The starting design was a nanobody directed at the small ribosomal subunit protein uS4c, or possibly one domain of it.

Target sequence: MSRYRGPRLKKIRRLGALPGLTSKGTRPGSDLRNQFRSGKRSQYRIRLEEKQKLRFHYGLTERQLLRYVHIAGKAKGSTGQVLLQLLEMRLDNILFRLGMAPTIPGARQLVNHRHILVNGRIVDIPSYRCKPRDIITTKDKQRSKVLIQNNMDSSTREELPKHLTLDSFQHKGLVNQIIDSKWVGLKINELLVVEYYSRQT

Starting nanobody: QVQLVESGGGLVQVGGSLRLSCVVSGSFNEDWVRGWYRQAPGKRREMVADIFAEPFTEYAGSVKGRFTISRDNAKKTSYLQMNNVKPEDTGVYYCRLGNRDSYWGQGTQVTVSS

The two are predicted to dock like this:
């Protein structure tokens, strides 16, 4: 009997836990090759792997991630922290953090298929940048309500991050504030990601 | 174990006022959503008002400007101030507390007479 080994599970084994990409996980330390391997390019590989972890978690192309790094670099404050804020405030990620989708790709599908309203209007752009006071709701159609309810019924009962409020009964979410970087659900060293891109100049 | 008890219902004349109270007991988080719902005979339960997070409140269109939801965290109580009541406001009023889970009171009857 063969085991399922989809592309998402391979990426988890190589990069560690990617909760935004898949709800399936791996046990820590299950790939002993990573524990004993070293070499000349270990610093480059560390930065690359951290960057790939971020990209695959949020479901971004290389071009999209570079654009976010560029925007974050122009902002005041820590480039790495601003980068994480930009990514965490994406509509597809907000839906994932609310439990309205089990993964970020799943959330992106909900948005693309026009199941999601922001402030009473349909938004079909997964990269829509949510801002404080945005109210996220489900389209008033039975199919949309059933999809969201099924996702919430199957979601983990983890505490919501402090920047989000949820009413599961009404399928309603509120963005209270811009996320504090310490509430990011991905275990990531954002400095390594910024360093990866700074060496490209 | 979370329990909710409504009080303050009763008979009120058209155009009058009534204040409903909902006392919450047990272990709960003050950041959870507070809400009031109502059900008229033969109709579905509908949302009347809620507090998502301060200062975010919402009202059904039929009660906006007449009803006010508030809370007192020290008393573990939420309130629904009903002003200028109309016959269509007649029904059983339920308070709700929740986030991912919903906790409901037993309901209190409000009857608006002419």
């Amino acid at each position: 009997m063969s085991r399922y080994r989809g592309p998402r599970l391979k990426k988890i084994r190589r990069l560690g836990a990617l909760p935004g990409l898949t709800s399936k996980g791996t046990r820590p330390g299950s790939d002993l090759r990573n524990q004993f391997r070293s070499g000349k390019r270990s610093q480059y590989r560390i930065r690359l792997e951290e960057k790939q972890k971020l990209r695959f978690h949020y479901g971004l192309t290389e071009r999209q991630l570079l654009r976010y790094v560029h925007i974050a670099g122009k902002a005041k404050g820590s480039t790495g922290q601003v980068l994480l804020q930009l990514l965490e405030m994406r509509l597809d990620n907000i839906l994932f953090r609310l439990g309205m989708a089990p993964t970020i790709p799943g959330a992106r599908q909900l948005v693309n298929h026009r199941h999601i309203l922001v402030n009473g209007r349909i938004v079909d752009i997964p990269s829509y940048r949510c801002k404080p006071r945005d109210i996220i709701t489900t389209k008033d159609k039975q199919r949309s309500k059933v999809l969201i309810q099924n996702n919430m019924d199957s979601s983990t009962r983890e505490e919501l991050p402090k920047h989000l409020t949820l009413d599961s009964f009404q399928h309603k979410g509120l963005v209270n504030q811009i996320i504090d970087s310490k509430w990011v659900g991905l275990k990531i060293n954002e400095l390594l990601v910024v360093e990866y891109y700074s060496r490209q100049t | 174990q979370v329990q909710l008890v409504e009080s303050g219902g009763g008979l009120v004349q058209v155009g009058g006022s009534l204040r409903l109270s909902c006392v919450v007991s047990g272990s709960f988080n003050e950041d959870w959503v507070r809400g009031w719902y109502r059900q008229a005979p033969g109709k579905r339960r509908e949302m009347v008002a809620d507090i998502f997070a301060e200062p975010f409140t919402e009202y059904a269109g039929s009660v906006k400007g007449r009803f006010t939801i508030s809370r007192d965290n020290a008393k573990k109580t939420s309130y629904l101030q009903m002003n200028n009541v109309k016959p269509e406001d007649t029904g059983v009023y339920y308070c709700r507390l929740g986030n991912r889970d919903s906790y409901w009171g037993q309901g209190t009857q409000v009857t608006v007479s002419s």

Numbering runs sequentially along each chain, with no antibody scheme, and all residues named above 114 belong to the target. Structures and outcomes alike were computed, each effect coming from a comparison of predicted interfaces and none from measurement.

The nanobody sat across a patch of target strands, a short helix and a loop. In CDR2, F52 lay against target D167, K172 and L174, F56 rested on R133 and L174, and E58 formed a salt bridge with K172. Binder V33 and D50 were near target D167, the latter with a like charge. In CDR3, R96 paired with D167 and joined framework Y37 and W104 around target F169. Binder N99 hydrogen-bonded through its backbone to S168, while R100 and D101 reached the target loop at S155 and R157. Each mutant was built on, and compared with, the best design so far, called the incumbent.

V33A came out ahead in the prediction. The smaller CDR1 side chain still touched target D167, but CDR2 rearranged: F52 gained target I135, A53 gained L174, and F56 left R133 and L174 for I135. Binder N99 lost a hydrogen bond to S168. Trimming the valine may have let this version of CDR2 settle more comfortably. The mutant became the incumbent.

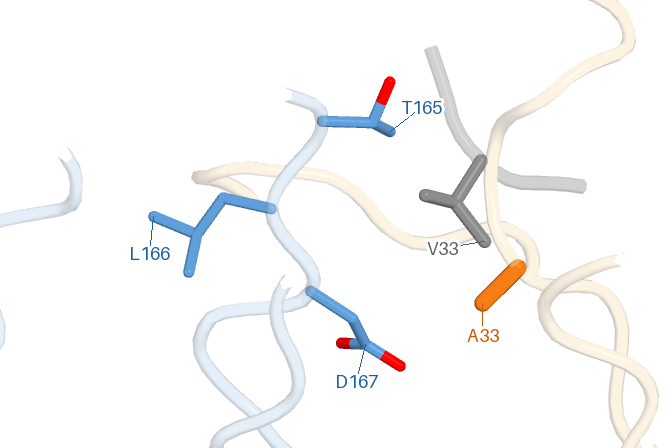
V33A beside target T165, L166 and D167, with the old side chain gray, the new one orange and the target's residues blue. Only one of the repeated predictions is pictured each time, with dashes for its possible hydrogen bonds; the description keeps to bonds found in a majority of the models.

F52W was computed to be strongly unfavorable. The phenylalanine had been nestled among target I135, T165 to D167 and K172 to L174, and with tryptophan the nanobody could not be placed reliably. The larger ring perhaps did not fit with the binder neighbors it had here. F52 stayed.

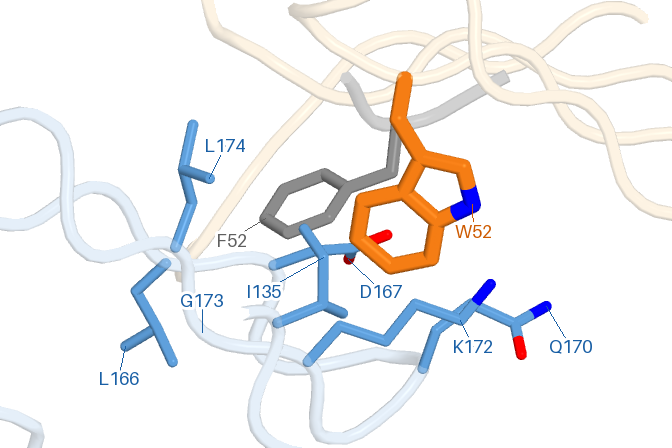
F52W laid onto the earlier design's pose, among target I135, D167, K172 and L174.

With A33V+F52W+P55A+F56I, the modelled interface improved. Tryptophan now lay over target T165, D167, K172 and L174, and I56 contacted R133 and L174 in place of I135. The restored V33 touched D167, while position 55 made no lasting contact before or after. Binder D50 traded a salt bridge with K172 for a hydrogen bond to Q170. Since tryptophan alone had fared badly, its fit apparently depended on the accompanying substitutions, though no single one could be credited. All four were carried forward.

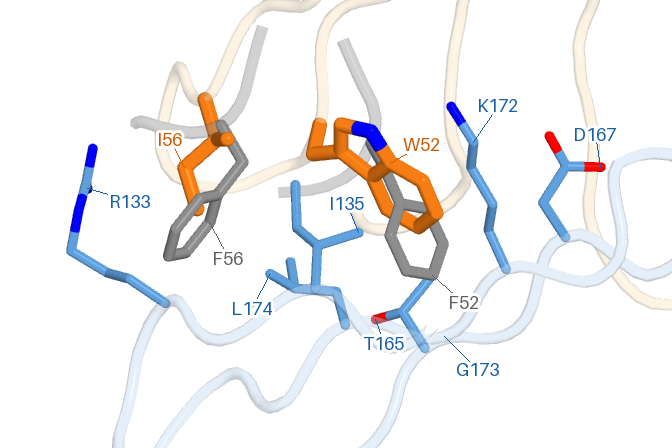
F52W and F56I near target R133, T165, D167, K172 and L174, with the old binder laid onto the new pose.

R100P fell far behind in the prediction and was dropped. The CDR3 arginine had lain along target R157 and hydrogen-bonded to the backbone of E158; the proline mutant had no dependable binding pose. Proline has neither the reach nor the hydrogen-bond donors of arginine, and it also constrains the backbone.

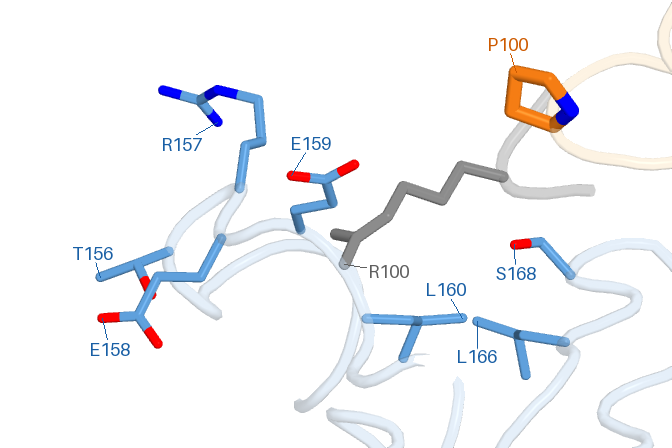
R100P beside target T156 to L160, L166 and S168.

W52L made the modelled interaction much weaker. Leucine kept target K172 and L174 but lost T165 and D167, and small gains elsewhere, including a salt bridge from binder D50 to K172, did not compensate. This site seemed to need a broad, flat side chain to span both strands. W52 was retained.

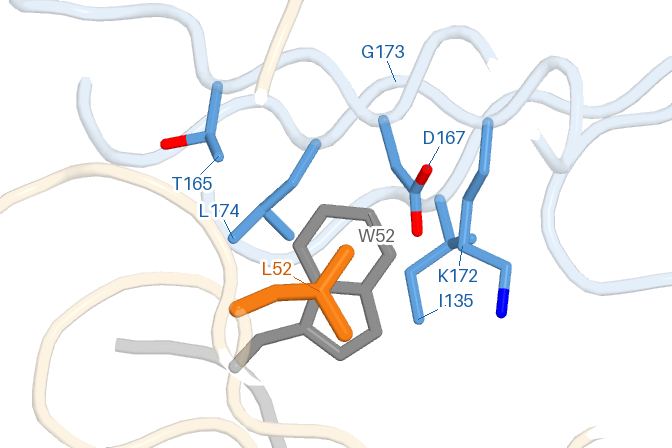
W52L among target T165, D167, K172 and L174.

I56Y left the prediction essentially unchanged. Tyrosine kept target L174 and exchanged R133 for I135, which binder E58 stopped touching. This part of CDR2 appeared to accept either a branched or an aromatic side chain, and the incumbent kept I56.

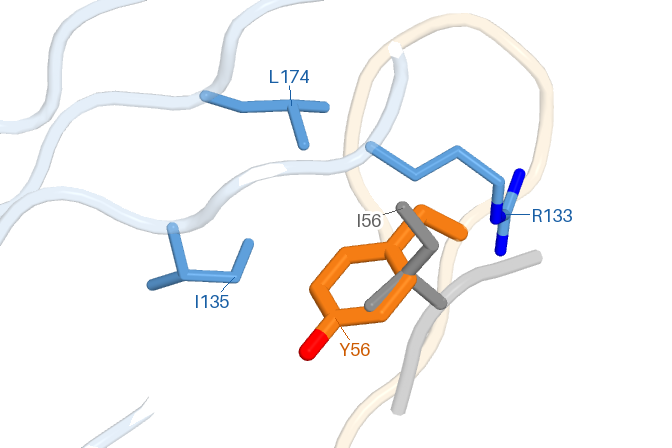
I56Y next to target R133, I135 and L174.

For R100I, the predicted effect was sharply negative. The arginine's contacts with target R157 and E158 again gave way to an uncertain placement of the whole nanobody. Isoleucine lacks proline's backbone restriction, so the shared loss of the long, hydrogen-bonding side chain was the likelier explanation for both results. R100 remained.

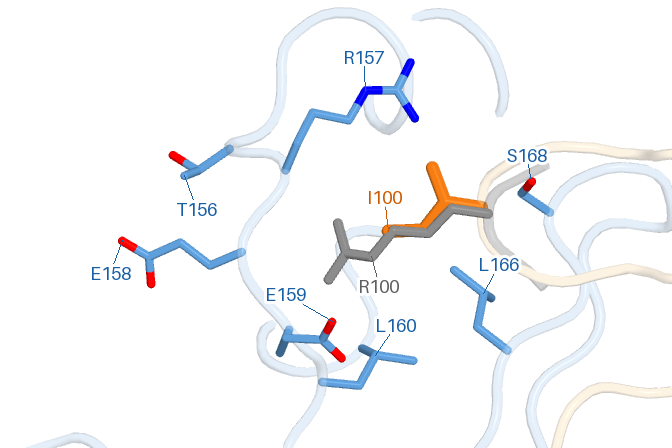
R100I beside target R157, E158 and neighboring residues.

The modelled interface deteriorated with N29S+A53P+S102L. P53 made new contacts with target T165 and L174, and L102 pressed against F169, which serine had only grazed. Position 29 stayed clear of the target. Meanwhile binder R96 lost its contact with F169, and E58 lost I135. Leucine may have displaced R96, but the three substitutions could not be judged separately, and the set was discarded.

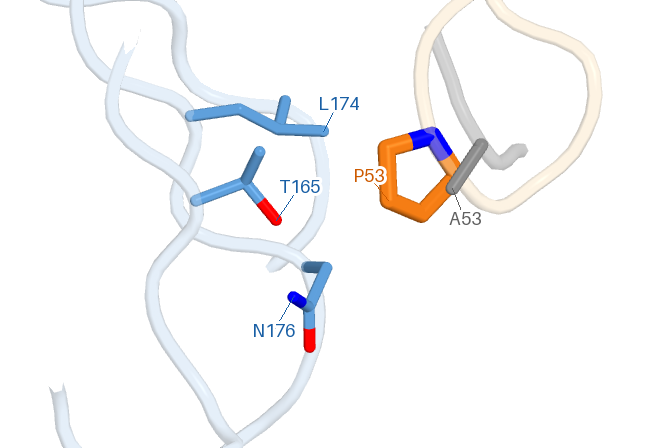
A53P near target T165, L174 and N176.

R96S was computed to be highly unfavorable and was not kept. Arginine had formed a salt bridge with target D167 and lain against F169, whereas serine reached neither. The long cationic side chain probably served twice over, covering the aromatic ring and offsetting the negative charge where target D167 approached binder D50.

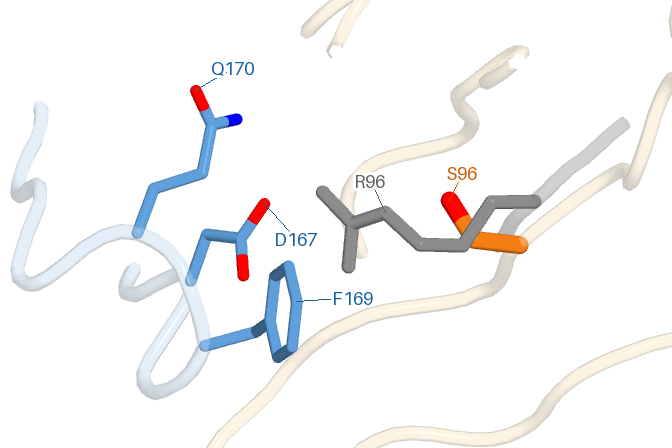
R96S facing target D167, F169 and Q170.

A55G+N99G+D101G+S102N came out about level with the incumbent. G99 kept the backbone pairing with target S168, and N102 gained F169, while G55 remained out of contact. G101 gave up the salt bridge to R157, binder Y37 lost F169, and D50 switched from Q170 to K172. Gains and losses may have cancelled, and the incumbent stood.

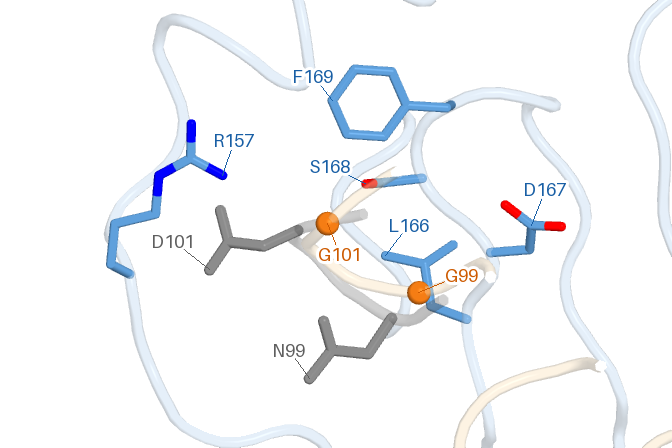
N99G and D101G near target R157 and L166 to F169.

D50Y came out behind in the prediction. It removed the like-charge pairing with target D167, and tyrosine hydrogen-bonded to that residue while leaning on it and on Q170. The aspartate's hydrogen bond to Q170 was lost, however. That bond, or a small side chain here, may have mattered more than the repulsion, though the contacts did not settle it. D50 stayed.

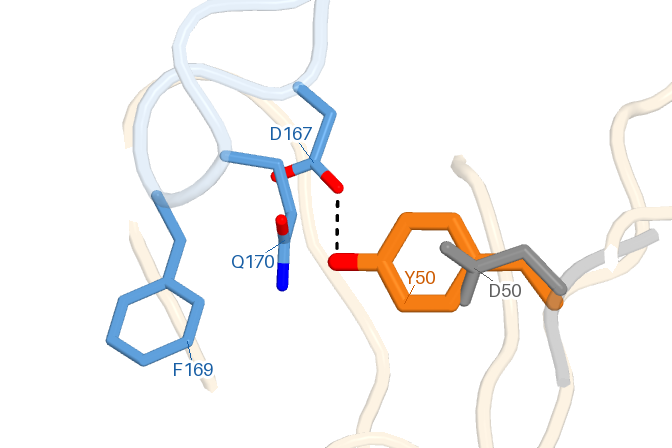
D50Y beside target D167, F169 and Q170.

W52F weakened the modelled interaction, though less than leucine had. Phenylalanine likewise held target K172 and L174 and lost T165 and D167. With the present neighbors, the results suggested that an aromatic ring helped and that the wider indole covered the strands best. The incumbent kept its tryptophan.

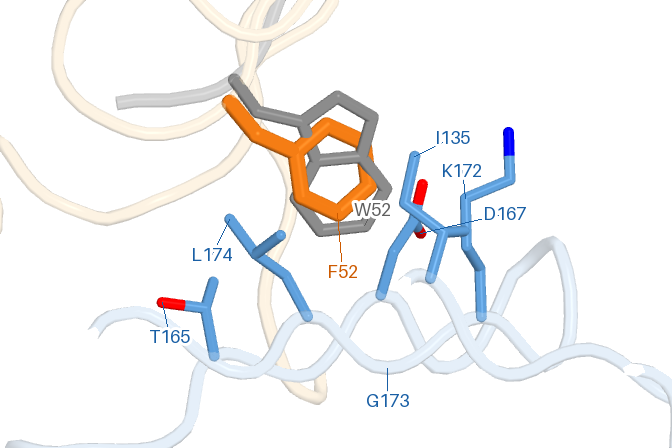
W52F among target T165, D167, K172 and L174.

D101E had no appreciable predicted effect and was not adopted. The salt bridge to target R157 disappeared, and glutamate found no lasting partner. As the glycine-containing mutant had also suggested, this ion pair seemed to contribute little, perhaps because water competes well for charges on a loop.

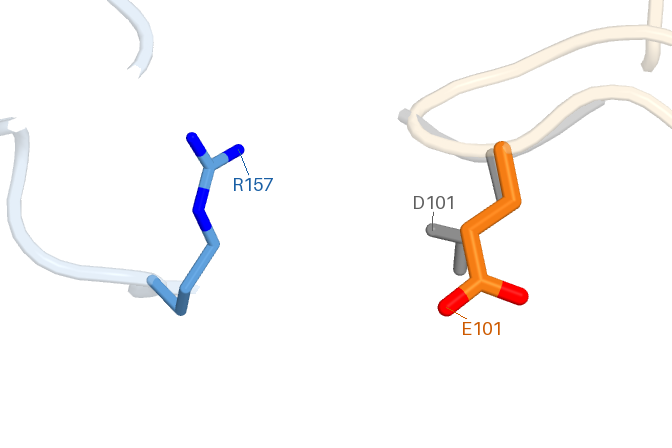
D101E near target R157.

E54L was computed to be favorable. Glutamate had engaged target R133 only through a backbone hydrogen bond. Leucine kept that bond and added side-chain contact with R133 and N176. Binder D50 also moved out of close range of D167, and R100 gained L160, while E58 lost I135. A nonpolar side chain can lie along the hydrocarbon portions of polar residues, which probably explained the gain. L54 entered the incumbent.

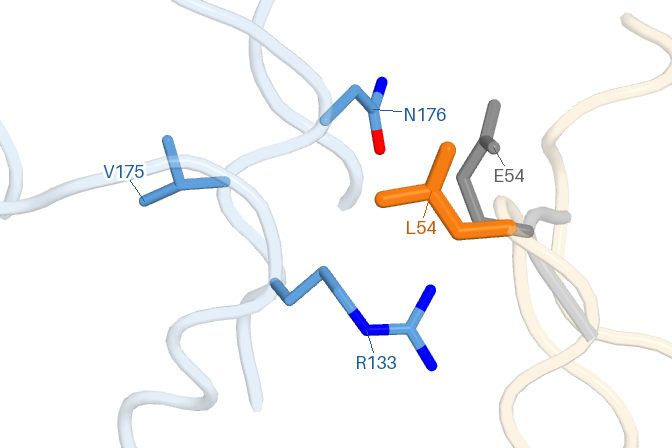
E54L against target R133, V175 and N176.

With A53P alone, the predicted effect was positive. Alanine had only brushed target T165, L174 and N176, whereas the proline ring sat firmly against T165 and L174 and may also have stiffened CDR2. The earlier setback with this proline therefore probably came from its companion substitutions, although the arrival of L54 could have changed its fit. P53 was carried forward.

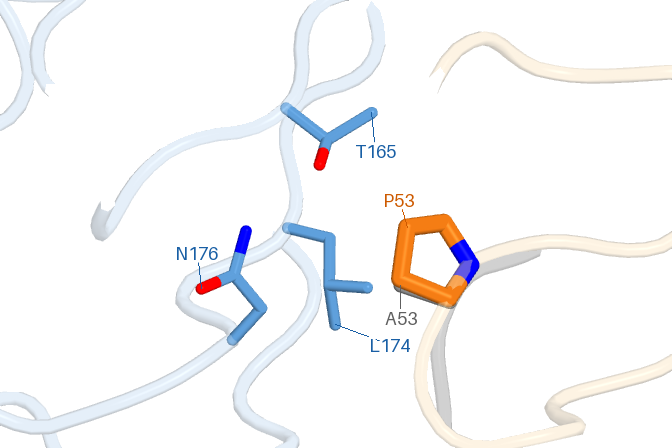
A53P beside target T165, L174 and N176.

D31L+E58D+N99G strengthened the modelled interaction. In CDR1, aspartate had scarcely reached target T165; L31 formed a backbone hydrogen bond to it and lay against K162. D58 preserved the salt bridge with K172, G99 preserved the backbone pairing with S168, and binder R100 gained a hydrogen bond to S155. Leucine made the most visible change, but its share was not isolated. All three joined the incumbent.

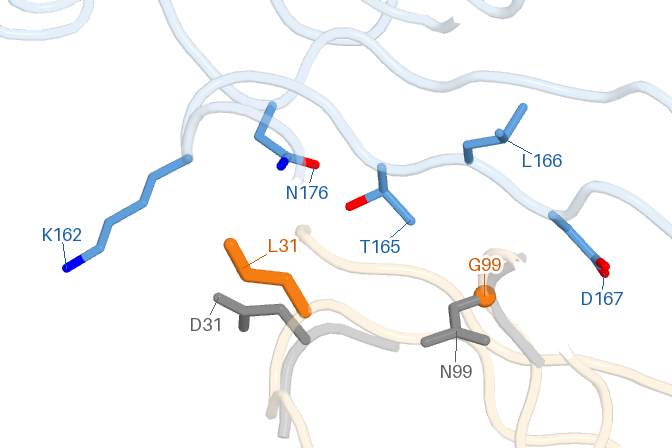
N99G and D31L near target K162, T165, L166 and D167.

L54I+G99L+R100Q came out far behind in the prediction. I54 still contacted target R133 and N176 but lost the backbone hydrogen bond, and L99 kept its pairing with S168. Q100 only skimmed the target, where arginine had lain along R157 and hydrogen-bonded to S155, S168 and the backbones of T156 and E158. Given the other replacements of R100, its loss was the likeliest cause, though the companions may have contributed. The set was rejected.

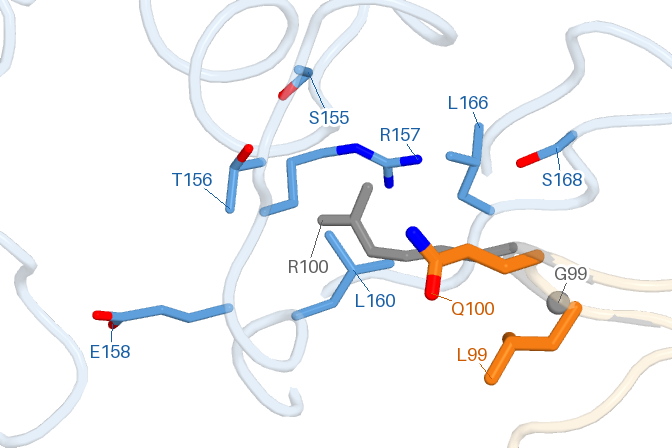
R100Q and G99L beside target S155 to E158, L166 and S168.

The best design overall was the incumbent left by D31L+E58D+N99G. It differed from the start by D31L+F52W+A53P+E54L+P55A+F56I+E58D+N99G, with V33 restored. Its interface was predicted with confidence and came out far ahead of the starting one.

Final nanobody: QVQLVESGGGLVQVGGSLRLSCVVSGSFNELWVRGWYRQAPGKRREMVADIWPLAITDYAGSVKGRFTISRDNAKKTSYLQMNNVKPEDTGVYYCRLGGRDSYWGQGTQVTVSS

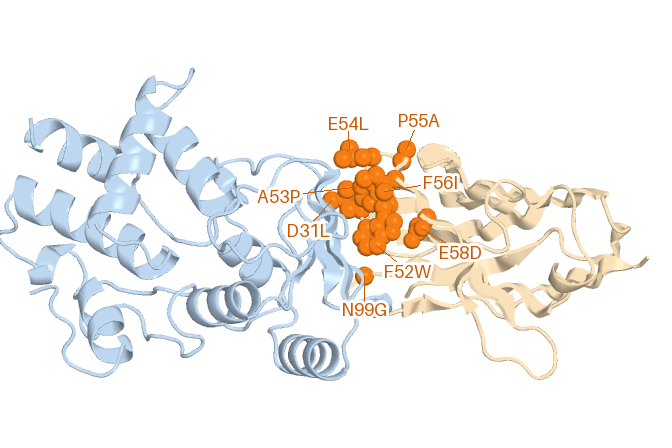
The whole final complex, with the target pale blue, the binder pale orange and side chains that differ from the start as orange spheres.

Against this target, the predictions favored two CDR3 arginines: R96 to pair with target D167 and cover F169, and R100 to hydrogen-bond along the S155 to E158 loop. Over the strands bearing T165 and L174, they favored a broad aromatic at binder position 52, with tryptophan preferred once V33, A55 and I56 were present. Beside it they favored proline at 53 and leucine at 54, the latter against target R133 and N176. The best design also had leucine at 31 against target K162 and an acid at 58 facing K172, though neither was tested alone.

There was more latitude at binder position 56, which took isoleucine or tyrosine, at 99, which bound through its backbone, and at 101, whose salt bridge appeared dispensable. The predictions argued against replacing either arginine, shrinking W52 in its final surroundings, or putting a bulky tyrosine in place of D50, even to relieve a like-charge contact.